User: What chemical problem does this site pose for a nanobody? The target is a putative acetyltransferase from Actinomycetes.

Target sequence: MTHRARGRGLTARAAATVAQWALTERGLERLELGHRVNNPASGAVARAAGFVKEGTERGKFLIDGQRFDVDTYGRLRTDPAPAFDSLPLRAGE

Starting nanobody: QVQLVESGGGLVQAGGSLRLSCAASGSNPNIIEKGWYRQAPGKQRELVAAIFPLDIRSYADSVKGRFTLSRDNAKNTVYLQMNSLKPEDTAVYYCNVETDGDYWGQGTQVTVSS

Structure prediction before any mutation:
Amino acid sequence: MTHRARGRGLTARAAATVAQWALTERGLERLELGHRVNNPASGAVARAAGFVKEGTERGKFLIDGQRFDVDTYGRLRTDPAPAFDSLPLRAGE
Amino acid sequence: QVQLVESGGGLVQAGGSLRLSCAASGSNPNIIEKGWYRQAPGKQRELVAAIFPLDIRSYADSVKGRFTLSRDNAKNTVYLQMNSLKPEDTAVYYCNVETDGDYWGQGTQVTVSS
């Protein structure tokens, strides 16, 4: 785990912060996230936030007459937490 | 302050579908979680589905693959598409929003007959 991820990718930090909060404070056991395969930055965010790729759903979205594949990711409460600099979830926190 | 208005409940045959809607109005602070909980007679309220920023989601095991959350941020509305309904899904469904506090709707009845 390197400090190079620290302070970079605000979206990845937000995802990691939300995921950690959902798994701890909300007590949820599993989170999932999907993104269209033509948006690879979302996959990098998912992996940086500790999600594990579980598959690809072929042609799942129909957008403007085009079908898009969707990569699917999951994260379990028992999965190792990624290193990250947290972000505030609420104003004043 | 947030006001939640639920709609879309009703009576449906097993195997059918319903779409619940939850529209939020009033002040609109940073919303951390939007979701649906349900309570069947004689049971405790349980999570059905929740959505977090960046489209992170969680579903109860009993509804995974059958229920899908979606949202329309322009209308400040979250939807629960419920497919392949079973009698066990019969419950009052409550919309929940977490912001600077927990906000709940009054509930909408879903009844699934065999």
């Amino acid at each position: 785990m390197t400090h190079r991820a620290r302070g970079r990718g605000l979206t990845a930090r937000a995802a990691a912060t939300v995921a950690q909060w959902a798994l701890t404070e909300r007590g949820l056991e599993r989170l999932e996230l999907g993104h269209r395969v033509n948006n690879p930055a979302s996959g990098a965010v998912a992996r940086a936030a500790g999600f594990v790729k579980e598959g690809t759903e072929r042609g799942k979205f129909l957008i403007d007459g085009q079908r898009f594949d969707v990569d699917t990711y999951g994260r379990l409460r028992t999965d190792p937490a990624p290193a990250f600099d947290s972000l505030p979830l609420r104003a004043g926190e | 302050q947030v006001q939640l208005v639920e709609s879309g409940g009703g009576l449906v045959q097993a195997g059918g579908s319903l779409r619940l809607s939850c529209a939020a109005s009033g002040s609109n602070p940073n919303i951390i979680e939007k979701g649906w909980y349900r309570q069947a007679p004689g049971k405790q309220r349980e999570l059905v589905a929740a959505i977090f920023p960046l489209d992170i989601r969680s579903y109860a095991d009993s509804v995974k693959g059958r229920f899908t959350l979606s949202r329309d941020n322009a209308k400040n509305t979250v939807y629960l598409q419920m497919n392949s309904l079973k009698p066990e899904d019969t419950a009052v469904y409550y919309c929940n929003v977490e912001t600077d506090g927990d906000y709940w709707g009054q509930g909408t009845q879903v009844t699934v007959s065999s």

Advisor: The binder has to cover a largely nonpolar surface while accommodating the charges around it. The target offers A15, V18, W21 and A22 on a helix and L31, L33 and F51 on strands, with R26, R30, E32 and R90 nearby. The binder's CDR2 lies across the helix and strands, while CDR1 and CDR3 meet the target's W21 and arginines.

Structures and binding changes alike are computed, reflecting how a prediction rates each variant's interface rather than any measurement. Numbering is sequential along each chain, not an antibody scheme. Substitutions are always in the binder, and each candidate is compared with the reference, the best design so far.

User: Is the candidate with I56M, R57Y and T99Q an improvement over the starting reference?

Advisor: No, it's predicted to be on par, so the reference stays. In CDR2, I56 nestles among the target's A15, V18, L31, L33 and F51. Methionine keeps most of that, trading L31 for A19. Y57 retains the backbone hydrogen bond to the target's E32 and adds contact with E32 and L33, while Q99 in CDR3 keeps a backbone bond to R90. Backbone bonds need no particular side chain, which may explain the tolerance.

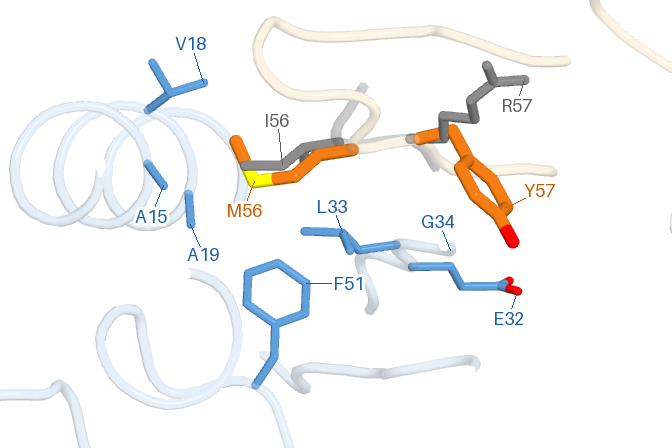
I56M and R57Y near the target's V18, E32, L33 and F51, with old side chains gray, new ones orange and target residues blue. In every panel, a dashed line is a polar contact in that particular model; the discussion ignores those that don't recur across predictions.

User: Does I56W help or hurt?

Advisor: It hurts predicted binding badly, and the model finds no reliable placement for the binder. The hollow that isoleucine occupies between helix and strands is probably too small for a rigid indole, however hydrophobic.

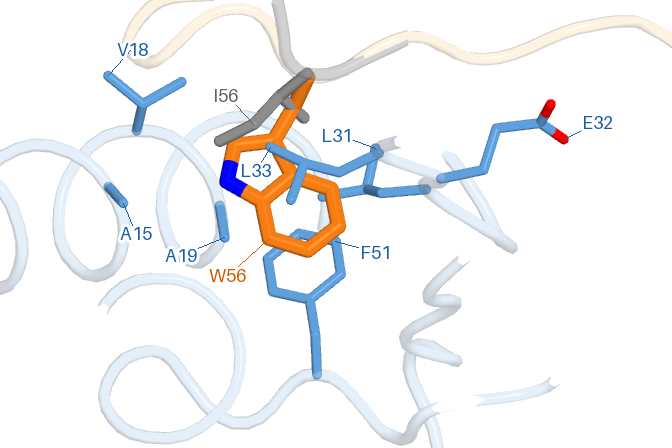
I56W laid onto the reference pose, near the target's V18, L31, L33 and F51.

User: After E98D, does the binder bind more or less avidly?

Advisor: Apparently neither; predicted binding looks unchanged. In CDR3, E98 rests against the target's W21 and forms a salt bridge with R90. Aspartate does both, so the shorter reach seems sufficient.

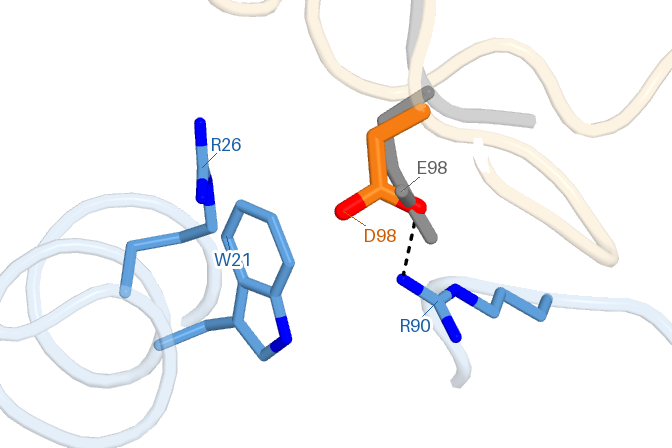
E98D with the target's W21, R26 and R90.

User: Does F52S improve on the reference?

Advisor: No, it's a large step backward in the prediction, leaving the binding arrangement uncertain. The CDR2 phenylalanine covers the target's V18, W21, A22 and L28. Small, polar serine presumably leaves that greasy patch unfilled.

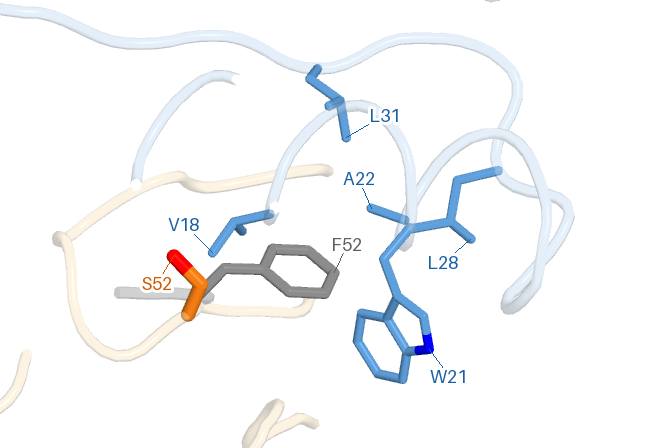
F52S superimposed on the reference pose, with the target's V18, W21, A22 and L28.

User: Do E33D, D55G and D100E together help or hurt?

Advisor: Neither, by the prediction. In CDR1, E33 touches the target's W21 and pairs with R26; aspartate gives up W21 but keeps the salt bridge. Position 55 in CDR2 only grazes the target's E32 and L33, and position 100 in CDR3 only grazes R90, before and after.

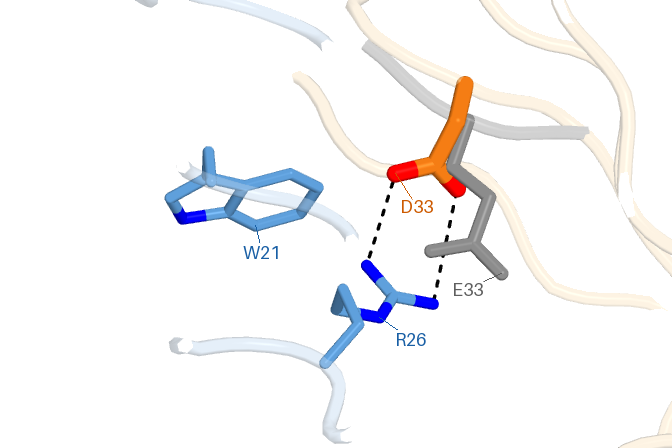
E33D beside the target's W21 and R26.

User: With E33R, D55N and D102E, is binding more or less avid?

Advisor: Apparently neither; the computed result is about the same. Yet R33 replaces the salt bridge with a positive charge near the target's R26. N55 stays marginal, and E102 in CDR3 loses a faint touch on R26. The binder also loses Y37's hydrogen bond to R26 and I32's contact with R90. The contacts don't explain why this costs so little, and the reference stays.

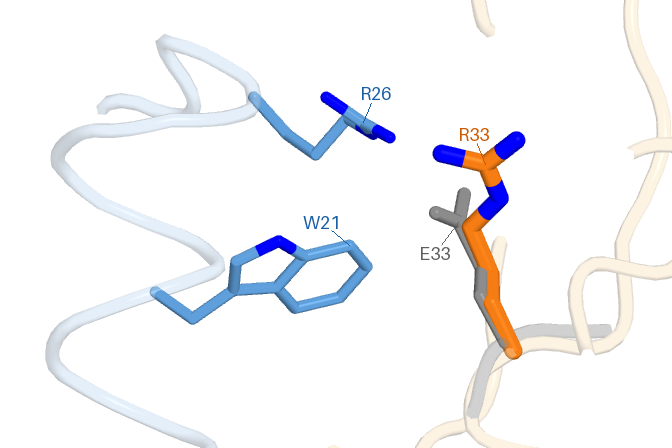
E33R beside the target's W21 and R26.

User: Is I56T an improvement?

Advisor: No, predicted binding falls sharply, with no dependable pose. Threonine is branched like isoleucine, but smaller, and it brings a hydroxyl into the nonpolar hollow by the target's L31, L33 and F51. Taken with methionine and tryptophan, this suggests the position needs a medium-sized hydrophobic side chain.

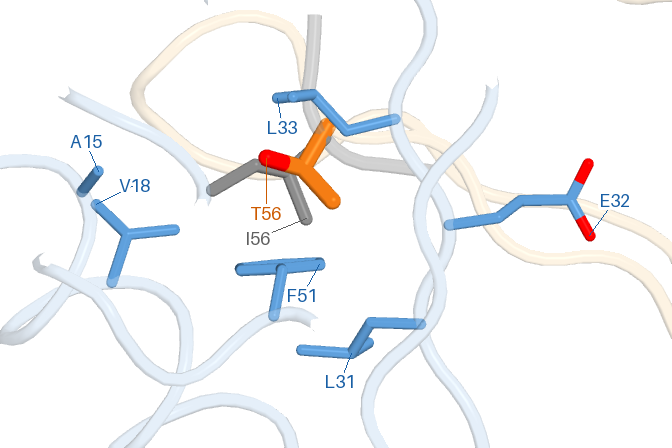
I56T overlaid on the reference pose, among the target's V18, L31, L33 and F51.

User: Does I32V help or hurt?

Advisor: Neither, in the model. In CDR1, I32 reaches the target's W21, L89 and R90, whereas the shorter valine reaches only W21. The salt bridge from the binder's E98 to R90 also disappears. These contacts seem dispensable in this design.

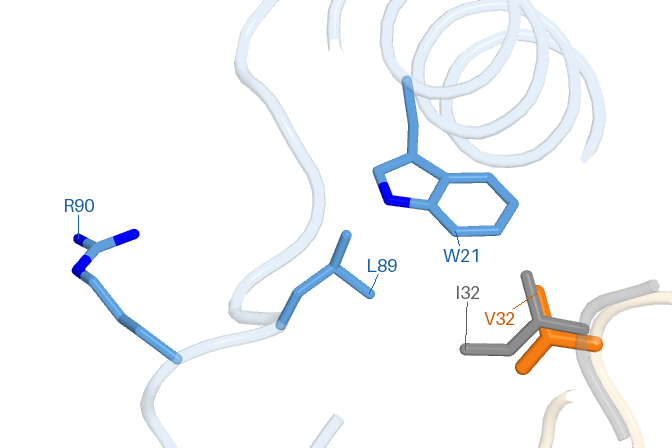
I32V with the target's W21, L89 and R90.

User: After D55V, does the binder hold on more or less avidly?

Advisor: Less avidly, it seems from the prediction. Both residues merely brush the target's E32 and L33, so contacts don't account for it. Glycine and asparagine were tolerated here alongside other substitutions. Like aspartate, they suit tight turns, so branched valine may strain the CDR2 loop.

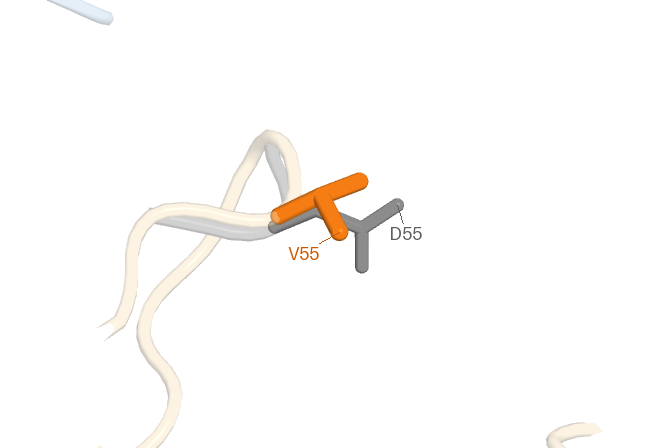
D55V, with no target residue close enough to be drawn.

User: Is L54F an improvement over the reference?

Advisor: Yes, a predicted improvement, and it becomes the reference. In CDR2, L54 lies on the target's T11, A14 and A15. Phenylalanine keeps those and extends to V18, although the binder's I56 loses touch with A15 and V18. Small helix side chains leave a shallow surface that a flat ring plausibly covers better.

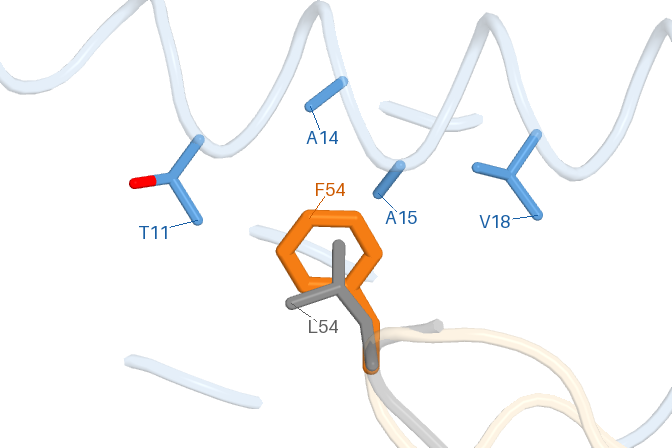
L54F against the target's T11, A14, A15 and V18.

User: On that background, does E33L help or hurt?

Advisor: It hurts predicted binding. Leucine keeps the contact with the target's W21 but cannot form the salt bridge to R26. That loss may not be the whole explanation, since the candidate carrying arginine here held level. A reading that fits aspartate, arginine and leucine alike is that this spot prefers a polar side chain.

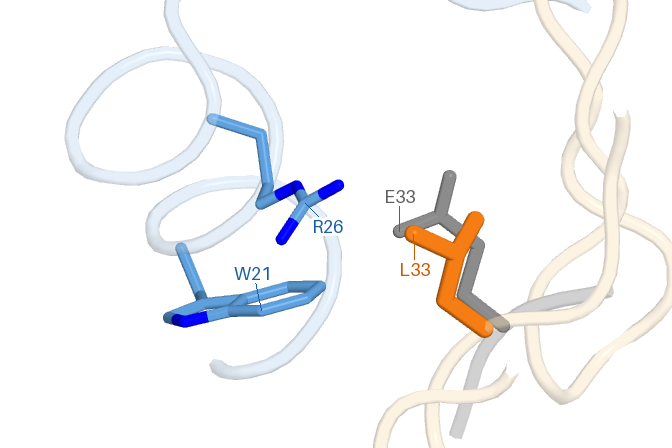
E33L near the target's W21 and R26.

User: After P29D, F52L and T99I, is binding more or less avid?

Advisor: More avid, the prediction suggests, and all three carry into the new reference. Position 29 in CDR1 makes no lasting target contact either way. L52 still covers the target's V18, W21 and A22 but lets go of L28. I99 loses the backbone hydrogen bond to R90 and only skims it. The contacts don't explain the gain, and no single substitution can take credit, though position 52 evidently need not be aromatic.

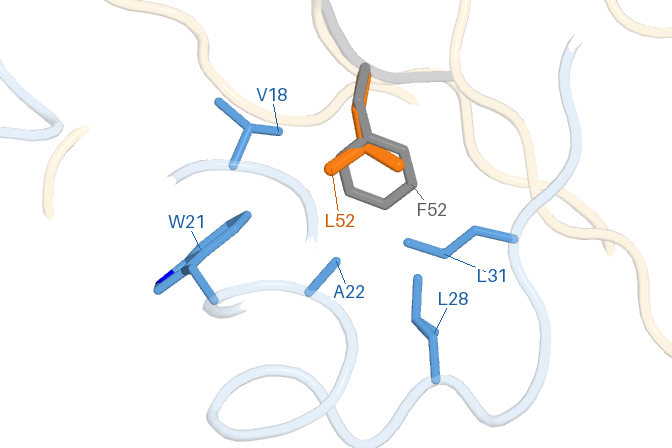
F52L with the target's V18, W21, A22 and L28.

User: Is the candidate with L52E, F54M and E98H an improvement?

Advisor: No, it's predicted to be far worse, and no convincing complex emerges. The substitutions put a charge against the target's V18, W21 and A22, remove the ring over T11, A14 and A15, and take away the acid paired with R90. Burying glutamate is a likely culprit, consistent with the result for serine at 52, but the effects aren't separated.

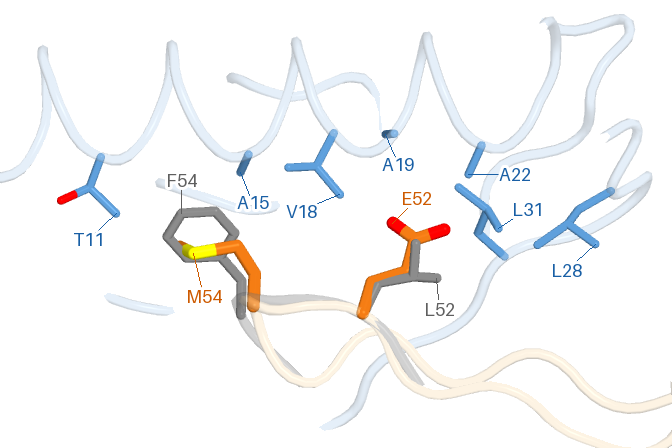
L52E and F54M laid onto the reference pose, near the target's T11, A15, V18 and A22.

User: Does I32L help or hurt?

Advisor: It helps predicted binding and becomes the reference. In the preceding reference, I32 touches only the target's W21; leucine reaches L89 and R90 as well. Branching farther from the backbone may let it fit that corner better. Valine lost those contacts without penalty earlier, so their value may depend on the exact fit and background.

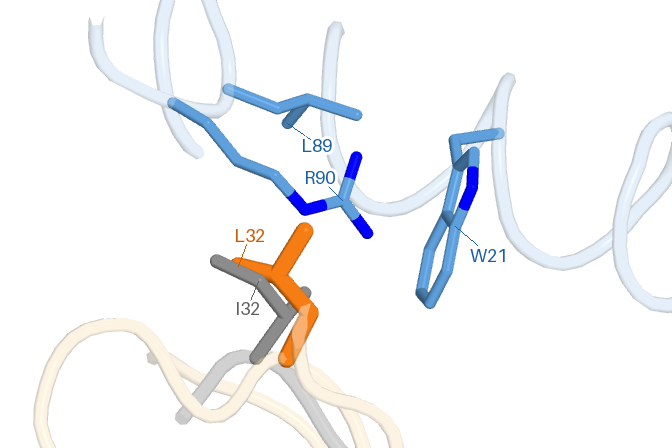
I32L with the target's W21, L89 and R90.

User: After D55G, R57T and E98V, does it bind more or less avidly?

Advisor: Apparently neither; modelled binding is about level, so none is kept. G55 remains peripheral, and T57 preserves the backbone bond to the target's E32. V98 stays against W21 but loses the R26 contact and the R90 salt bridge. The binder's Y37 and N96 gain hydrogen bonds to R26, perhaps compensating, while its S58 and D100 lose contact with L28 and R90, respectively.

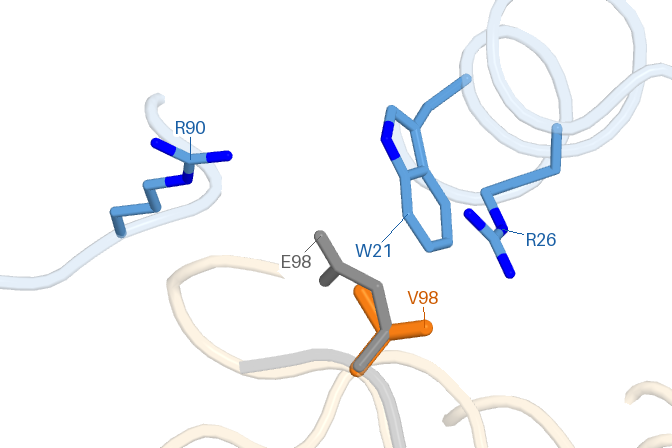
E98V near the target's W21, R26 and R90.

User: Is S58P an improvement over the reference?

Advisor: No, it's a major predicted setback, and the binder has no settled position. S58 in CDR2 touches the target's L28 and hydrogen-bonds to the backbone of R30. Proline has neither a hydroxyl nor a backbone NH to donate, and its ring probably distorts the stretch where the binder's R57 pairs with the target's E32.

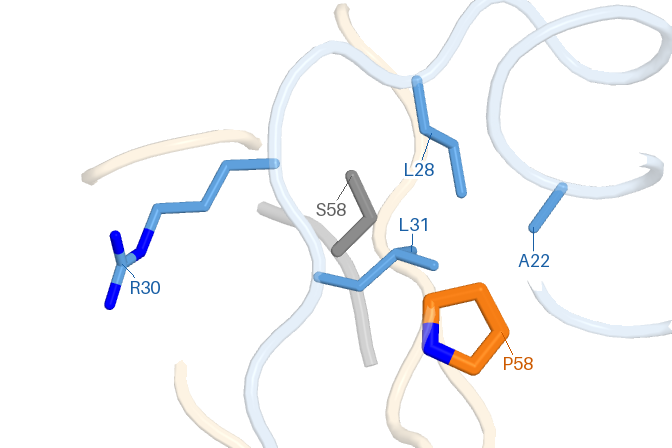
S58P placed on the reference pose, near the target's L28, R30 and L31.

User: Do K34M, D55G and R57T help or hurt?

Advisor: Neither, as computed, so the reference stands. Position 34 in CDR1 has no persistent target contact with either side chain, G55 stays at the margin, and T57 keeps the backbone bond to the target's E32. The binder gains hydrogen bonds from N96 to R26 and from I99's backbone to R90, but loses S58's contact with L28 and D100's with R90. These shifts may roughly cancel.

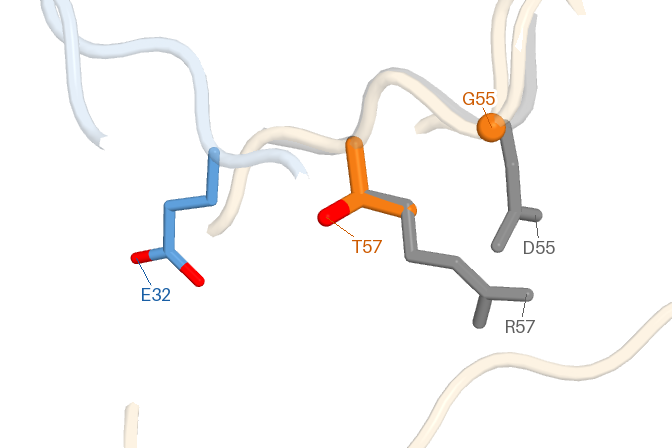
R57T and D55G beside the target's E32.

User: Which design comes out best overall?

Advisor: The one carrying P29D, I32L, F52L, L54F and T99I. Its predicted binding is far better than the start's, though confidence in the modelled interface is only moderate.

Final sequence: QVQLVESGGGLVQAGGSLRLSCAASGSNDNILEKGWYRQAPGKQRELVAAILPFDIRSYADSVKGRFTLSRDNAKNTVYLQMNSLKPEDTAVYYCNVEIDGDYWGQGTQVTVSS

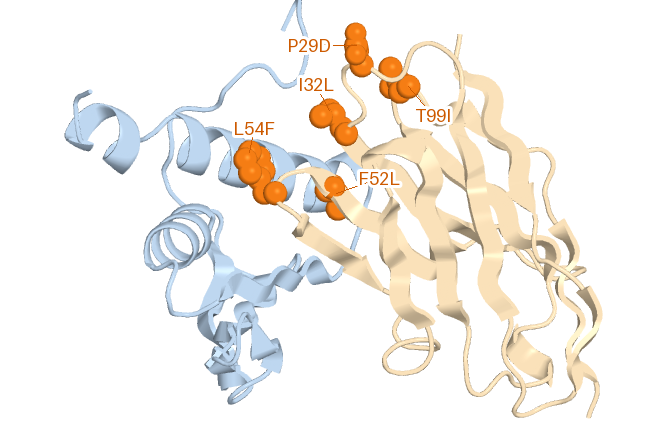
The whole final complex, with the target pale blue, the binder pale orange and side chains that differ from the start as orange spheres.

User: So what does this target want from a binder?

Advisor: The predictions favor well-fitted hydrophobic side chains, chiefly in CDR2. That means phenylalanine at binder position 54 over the target's T11, A14, A15 and V18; leucine or phenylalanine at 52 against V18 and W21; and isoleucine, or perhaps methionine, at 56 by L33 and F51. In CDR1, they favor leucine at 32, reaching W21, L89 and R90.

Along the target's strand, they favor keeping the binder's S58 and the backbone hydrogen bond at 57, where the side chain can vary. Binder position 33 appears to want a polar residue near the target's R26, while the acid at 98 seems replaceable.

The predictions argue against small polar residues at 52 or 56, probably a charge at 52, tryptophan at 56, leucine at 33, valine at 55 and proline at 58.